# Designing a minibinder for TusA

The target is the sulfur carrier protein TusA from Colwellia psychrerythraea.

Target sequence: MTTTIFQQTNHTLDAIGLRCPEPVMMVRMNIRKIASGETLLIKCDDPSTARDIPSFCRFMEHELLAKQTDTLPFLYVIKKN

Starting binder sequence: SNLASLSPAEARRAVRRLSRRQRILIAEIEELMADEPEEYAGVRILLRDIRRWLERALRRPSRRAVARQIAMDPFLRSIKEEVIKQKRRRAAAQ

Co-folded model of the target and the binder:
Amino acid sequence: MTTTIFQQTNHTLDAIGLRCPEPVMMVRMNIRKIASGETLLIKCDDPSTARDIPSFCRFMEHELLAKQTDTLPFLYVIKKN
Amino acid sequence: SNLASLSPAEARRAVRRLSRRQRILIAEIEELMADEPEEYAGVRILLRDIRRWLERALRRPSRRAVARQIAMDPFLRSIKEEVIKQKRRRAAAQ
């Protein structure tokens, strides 16, 4: 049995149905609430997140550990630094 | 009345007031980023998209739009704080 990084996160944000800029706003609001070193799984379906989430991680200096945007829902794993 | 009981007219006025304030805050952030345009290219795109989102709220004001815009204030302030922090850090490294 193989457990993926998408199954081993500390927290989850359901952003399905939200559209730009709300997914990134929710990511920021959730990241503020978690501890340094913890991970957040984001589930969403707005195509803009493929540009916006990586860019926002770079700006906020958090790590984007993984992404899956080939099928819906899109998945991202962010580690708070 | 409070946010839960806003009339349509009250919601429209609140959306206008919030949008005016938030456009000012966006402009302040853009001014802070102006001397490093390539550094903040992704943030500038995000701010452009927020302006478009504010335009949509102005066209269709509602109690839900007011609630969403209230949540936008701390988000925009956190972006401003992060730009200020990064600029101070870069200045200190010189």
């Amino acid at each position: 049995m193989t457990t993926t990084i998408f199954q081993q996160t500390n927290h989850t944000l359901d952003a399905i149905g939200l559209r730009c800029p709300e997914p990134v706003m929710m990511v920021r609001m959730n990241i503020r609430k978690i501890a340094s070193g913890e991970t957040l799984l984001i589930k969403c379906d707005d195509p803009s997140t493929a540009r916006d989430i990586p860019s926002f991680c770079r700006f906020m200096e958090h790590e984007l550990l993984a992404k899956q945007t080939d099928t819906l829902p899109f998945l991202y794993v962010i580690k708070k630094n | 009345s409070n946010l839960a009981s806003l009339s349509p007219a009250e919601a429209r006025r609140a959306v206008r007031r919030l949008s005016r304030r938030q456009r000012i805050l966006i402009a302040e952030i853009e001014e802070l980023m102006a001397d490093e345009p390539e550094e903040y290219a992704g943030v500038r795109i995000l701010l452009r998209d927020i302006r478009r989102w504010l335009e949509r709220a102005l066209r269709r004001p509602s109690r839900r739009a007011v609630a969403r815009q209230i949540a936008m204030d701390p988000f925009l302030r956190s972006i401003k704080e992060e730009v200020i922090k990064q600029k101070r850090r870069r200045a200190a490294a010189q």

All structures here are computer models, and every effect on binding is predicted from them rather than measured.

## Design 1: G42Q, I50M, E82W and V83S

Problem: In binder helix 2, Gly42 grazes target Ser55 and Ile50 rests on target Pro21. In helix 3, Glu82 and Val83 both meet target Phe59, with Glu82 also touching Met60 and lying near Glu61. Do these four substitutions together help, hurt or make no difference?

Solution: They hurt predicted binding badly, and the starting design remains the incumbent. The variant cannot be placed reliably on the target, so its contacts offer no explanation and no single substitution can be blamed.

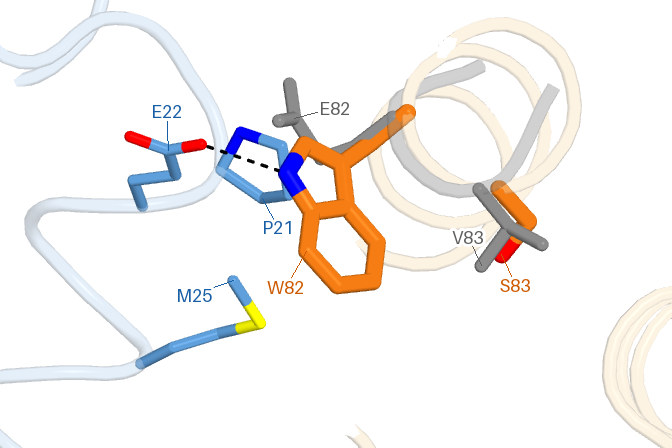
E82W and V83S near target Pro21, Glu22 and Met25, with the old binder overlaid on the new pose, old side chains gray, new ones orange and target residues blue. Dashes in these pictures mark polar contacts in a single prediction; the text counts only contacts that most of the models share.

## Design 2: G42F

Problem: Binder Gly42 has no side chain and only brushes target Ser55. Does G42F enhance binding?

Solution: Yes, predicted binding improves slightly, and this design becomes the incumbent. Phe42 lies against target Asp52, Ser55 and Phe56, although binder Ile45 eases away from target Arg51. The ring probably covers surface that glycine leaves bare.

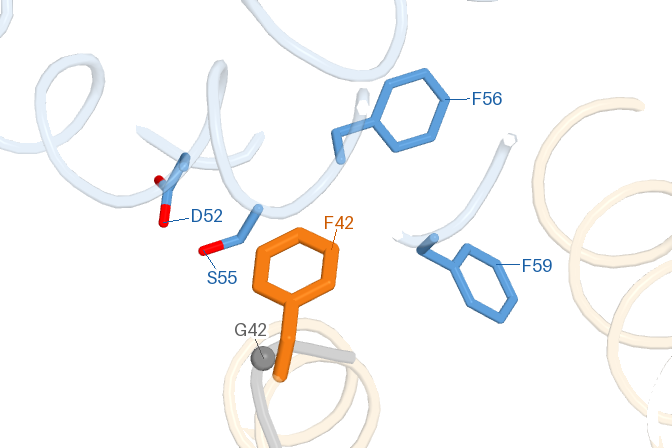
G42F with target Asp52, Ser55, Phe56 and Phe59.

## Design 3: W53F

Problem: Binder Trp53, in helix 2, sits against target Pro21 and Glu22 and hydrogen-bonds to the latter. Should you prioritize W53F when choosing binders to make?

Solution: There is no particular reason to, as predicted binding is about the same, and Trp53 stays. Phe53 touches both target residues without the hydrogen bond, which suggests that the aromatic surface matters more than the bond.

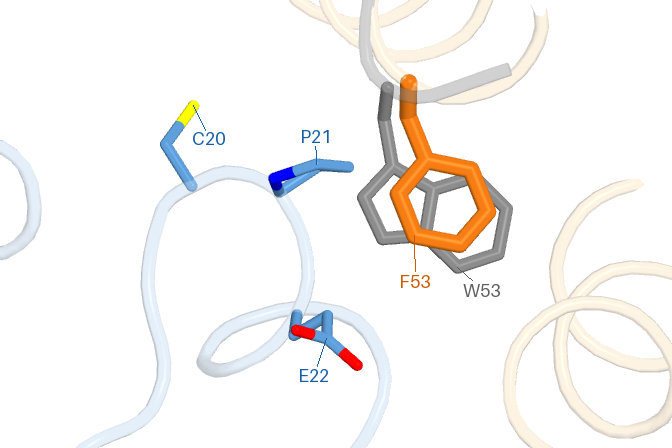
W53F with target Cys20, Pro21 and Glu22.

## Design 4: R89H

Problem: Binder Arg89, in helix 3, forms a salt bridge with target Glu61. Is R89H helpful, harmful or neutral?

Solution: It is predicted to be neutral, so the incumbent stands. Histidine, shorter and mostly uncharged, makes no lasting target contact, while binder Phe75 picks up target Met29. The salt bridge appears dispensable.

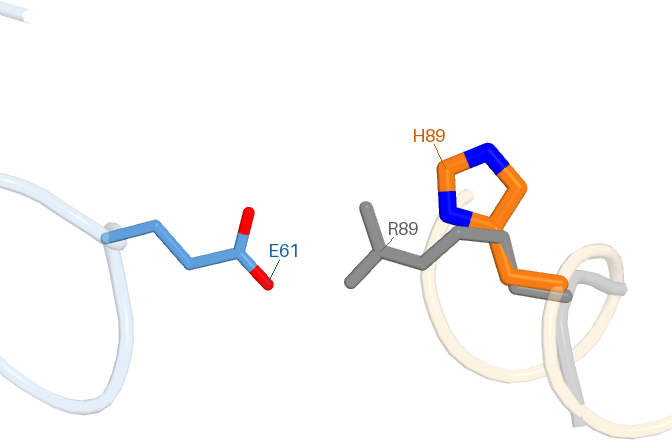
R89H with target Glu61.

## Design 5: I45A

Problem: In the incumbent, Ile45 of helix 2 only just reaches target Arg51. Does I45A strengthen binding?

Solution: No, computed binding is essentially unaltered, and Ile45 is retained. Ala45 has no consistent partner. Binder Asp49 loses its salt bridge to target Arg51, and binder Gln86 its packing against target Phe59. However, binder Arg48 no longer sits near the similarly charged Arg51, which may offset those losses.

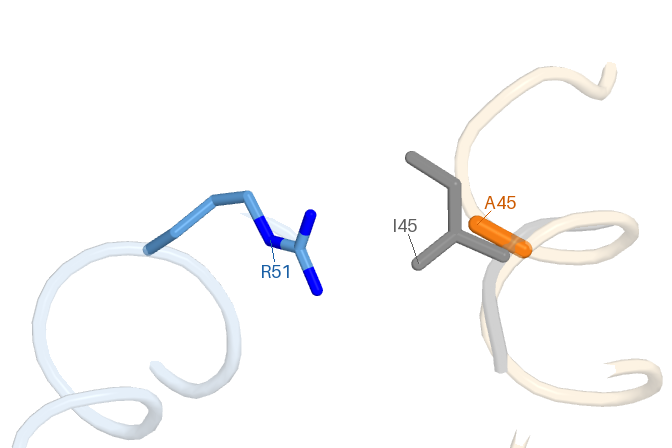
I45A with target Arg51.

## Design 6: E82G

Problem: Binder Glu82 leans on target Phe59 and Met60, close to the negative charge of target Glu61. Does E82G deserve priority?

Solution: Not especially, because predicted binding hardly moves and the incumbent holds. Gly82 merely skims Phe59. Among several shifts elsewhere, binder Lys85 gains a salt bridge to Glu61 and binder Tyr40 leaves Phe59. Relief from repulsion may roughly cancel the lost packing.

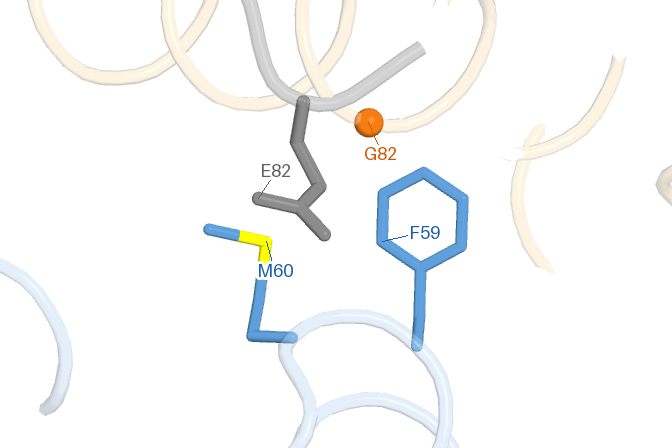
E82G with target Phe59 and Met60.

## Design 7: E82Q

Problem: Binder Glu82 still touches target Phe59 and Met60 beside target Glu61. How would you rate E82Q: helpful, harmful or neutral?

Solution: It helps predicted binding slightly and joins G42F in the incumbent. Gln82 keeps both packing contacts and hydrogen-bonds to Glu61 and the Phe59 backbone. Binder Gln86 also bonds to Glu61. The likely advantage over glycine is that an amide removes the charge while preserving the side chain's reach and adding a hydrogen-bond donor.

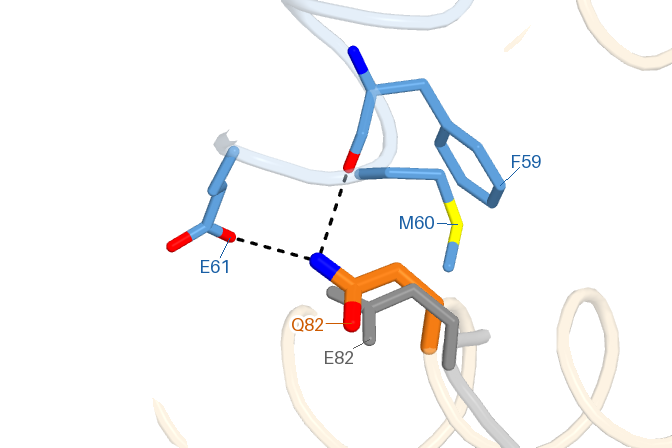
E82Q with target Phe59, Met60 and Glu61.

## Design 8: R68M

Problem: Binder Arg68, in helix 3, makes a salt bridge with target Glu22. Does R68M improve binding?

Solution: No, modelled binding is about level, and Arg68 remains. Met68 nestles against target Glu22, Met25 and Met26, while binder Arg64 takes over the salt bridge. These gains may balance losses elsewhere, including the hydrogen bond from binder Arg56 to the backbone of target Cys20.

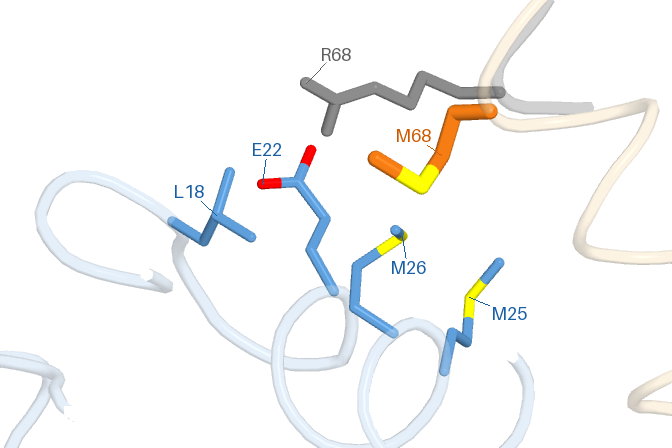
R68M with target Leu18, Glu22, Met25 and Met26.

## Design 9: W53Y

Problem: Binder Trp53 covers target Pro21 and Glu22, with a hydrogen bond to Glu22. Should W53Y move up your list?

Solution: Nothing argues for it, since expected binding is much the same, and the incumbent is kept. Tyr53, like phenylalanine before it, keeps both contacts without the bond. The position seems to accept any of the three aromatic rings.

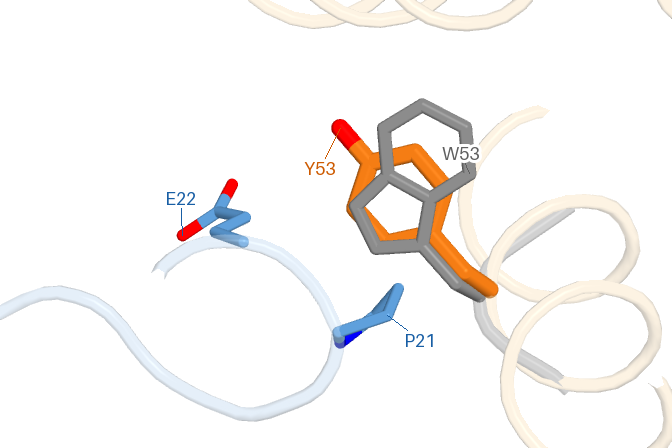
W53Y with target Pro21 and Glu22.

## Design 10: F42G

Problem: Binder Phe42 lies across target Asp52, Ser55 and Phe56. With Gln82 now in the binder, does F42G help, hurt or do neither?

Solution: It hurts predicted binding, so the incumbent keeps Phe42. Gly42 scarcely reaches Ser55, and binder Trp53 and Ala71 lose packing against target Glu22 and Met25, respectively. This supports the idea that the patch around target Phe56 benefits from being covered.

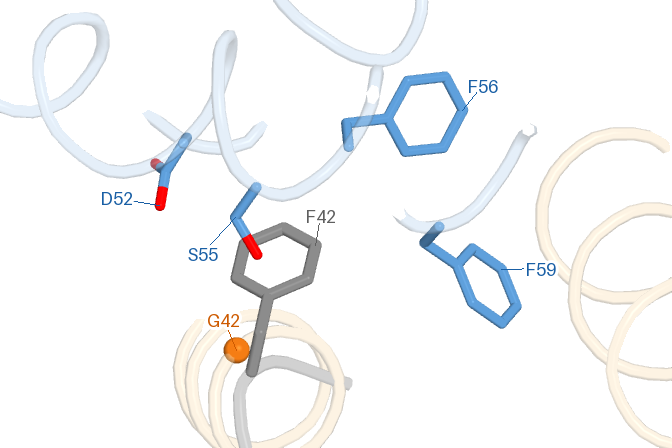
F42G with target Asp52, Ser55, Phe56 and Phe59.

## Design 11: Y40F, F42E, L46W and P74G

Problem: Binder Tyr40, in a loop, touches target Phe59. In binder helix 2, Phe42 covers target Asp52, Ser55 and Phe56, while Leu46 grazes target Pro21 and Val24. Binder Pro74, in helix 3, brushes target Arg32. Does this set of substitutions enhance binding?

Solution: Yes, predicted binding rises slightly, and all four enter the incumbent. Trp46 hydrogen-bonds to target Asp52 and spreads over Ser55, Phe56 and Phe59. Glu42 meets target Ser55 and Phe59, Phe40 stays on Phe59, and the Gly74 backbone hydrogen-bonds to target Arg28. Trp46 plausibly takes over the role of Phe42, but the gain belongs to the set as a whole.

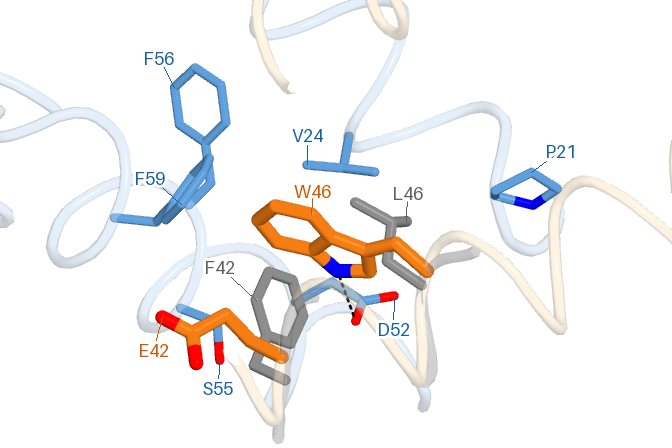
L46W and F42E with target Pro21, Val24, Asp52, Ser55, Phe56 and Phe59.

## Design 12: W46F

Problem: Binder Trp46 bonds to target Asp52 and rests on Ser55, Phe56 and Phe59. Is W46F worth prioritizing?

Solution: No, predicted binding falls sharply, and Trp46 stays. Phe46 touches Asp52, Ser55 and Phe56 but lacks the hydrogen bond and misses Phe59. Binder Glu42 and Ile79 also lose Phe59, although Glu42 gains a salt bridge to target Arg58. Tryptophan's larger ring and its NH donor probably both matter, but this substitution cannot separate them.

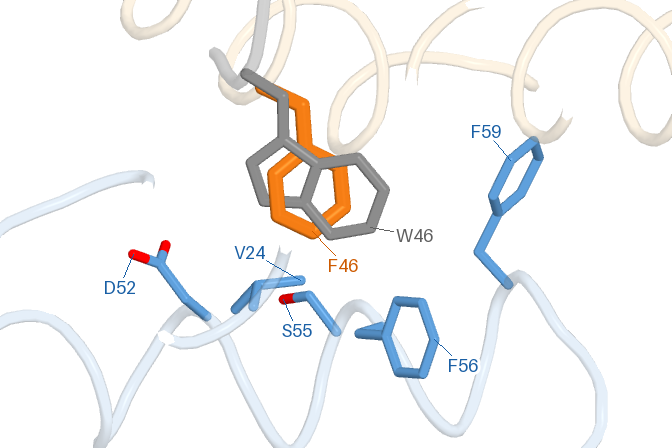
W46F with target Val24, Asp52, Ser55, Phe56 and Phe59.

## Design 13: M72Q

Problem: Binder Met72, in helix 3, fits against target Pro21 and Met25. Would you call M72Q helpful, harmful or neutral?

Solution: It is harmful to computed binding, and the incumbent keeps Met72. Gln72 holds on to Met25 but loses Pro21, and binder Trp46 trades target Phe59 for Pro21 and Val24. A polar amide probably suits this nonpolar patch less well than methionine does.

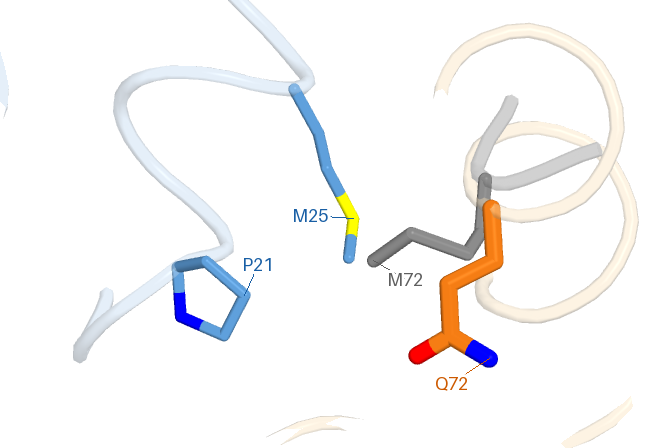
M72Q with target Pro21 and Met25.

## Design 14: A71I

Problem: Binder Ala71, in helix 3, touches target Met25. Does A71I increase binding?

Solution: Yes, a slight increase is predicted, making this design the incumbent. Ile71 reaches target Met26 and Met29 as well as Met25. The larger hydrophobic side chain likely fits this cluster of methionines more fully.

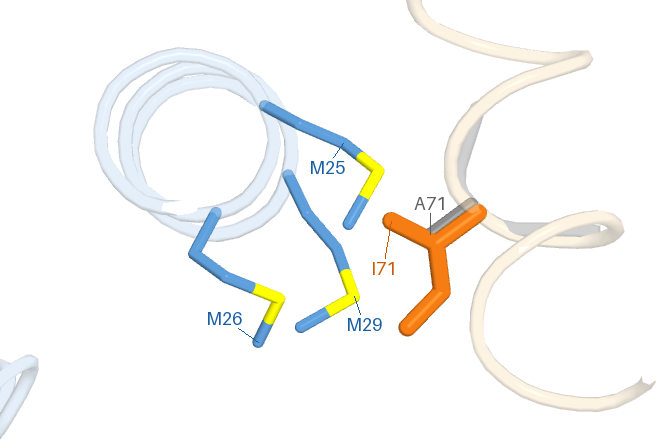
A71I with target Met25, Met26 and Met29.

## The resulting binder

Design 14 is the best overall, carrying Y40F, G42E, L46W, A71I, P74G and E82Q relative to the start. Its interface is modelled with confidence, and its small gains add up to far better predicted binding.

Final sequence: SNLASLSPAEARRAVRRLSRRQRILIAEIEELMADEPEEFAEVRIWLRDIRRWLERALRRPSRRAVARQIIMDGFLRSIKEQVIKQKRRRAAAQ

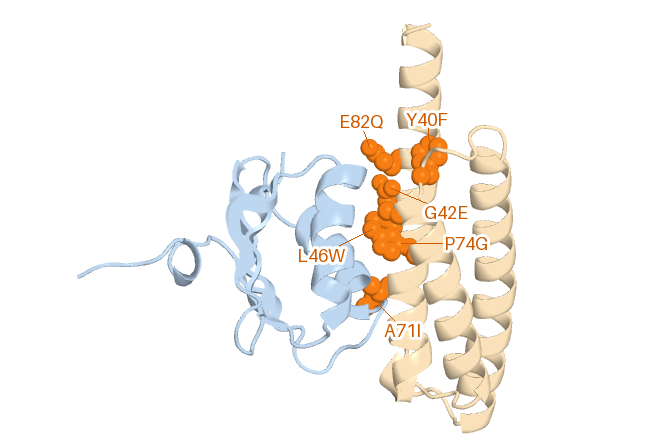
The final complex, with the target pale blue, the binder pale orange and side chains that differ from the start as orange spheres.

## What TusA wants from a binder

The predictions favor a large aromatic side chain over target Asp52, Ser55, Phe56 and Phe59. Tryptophan at binder position 46 serves far better than phenylalanine there. With leucine at 46, phenylalanine at 42 covers part of the patch and outperforms glycine.

They also favor hydrophobic side chains facing target Pro21, Met25, Met26 and Met29, namely binder Ile71 and Met72, and a neutral hydrogen-bonding glutamine at binder position 82 beside target Glu61. Binder Val43, Phe75, Ile79 and Val83 supply further nonpolar contacts, though none is tested alone.

There is apparent freedom among aromatic rings at binder position 53, and I45A, R68M and R89H make little predicted difference. The choices to avoid are shrinking binder Trp46, leaving the surface around target Ser55 and Phe56 uncovered, and putting a polar amide at binder position 72. G42Q, I50M, E82W and V83S are also disfavored as a combination.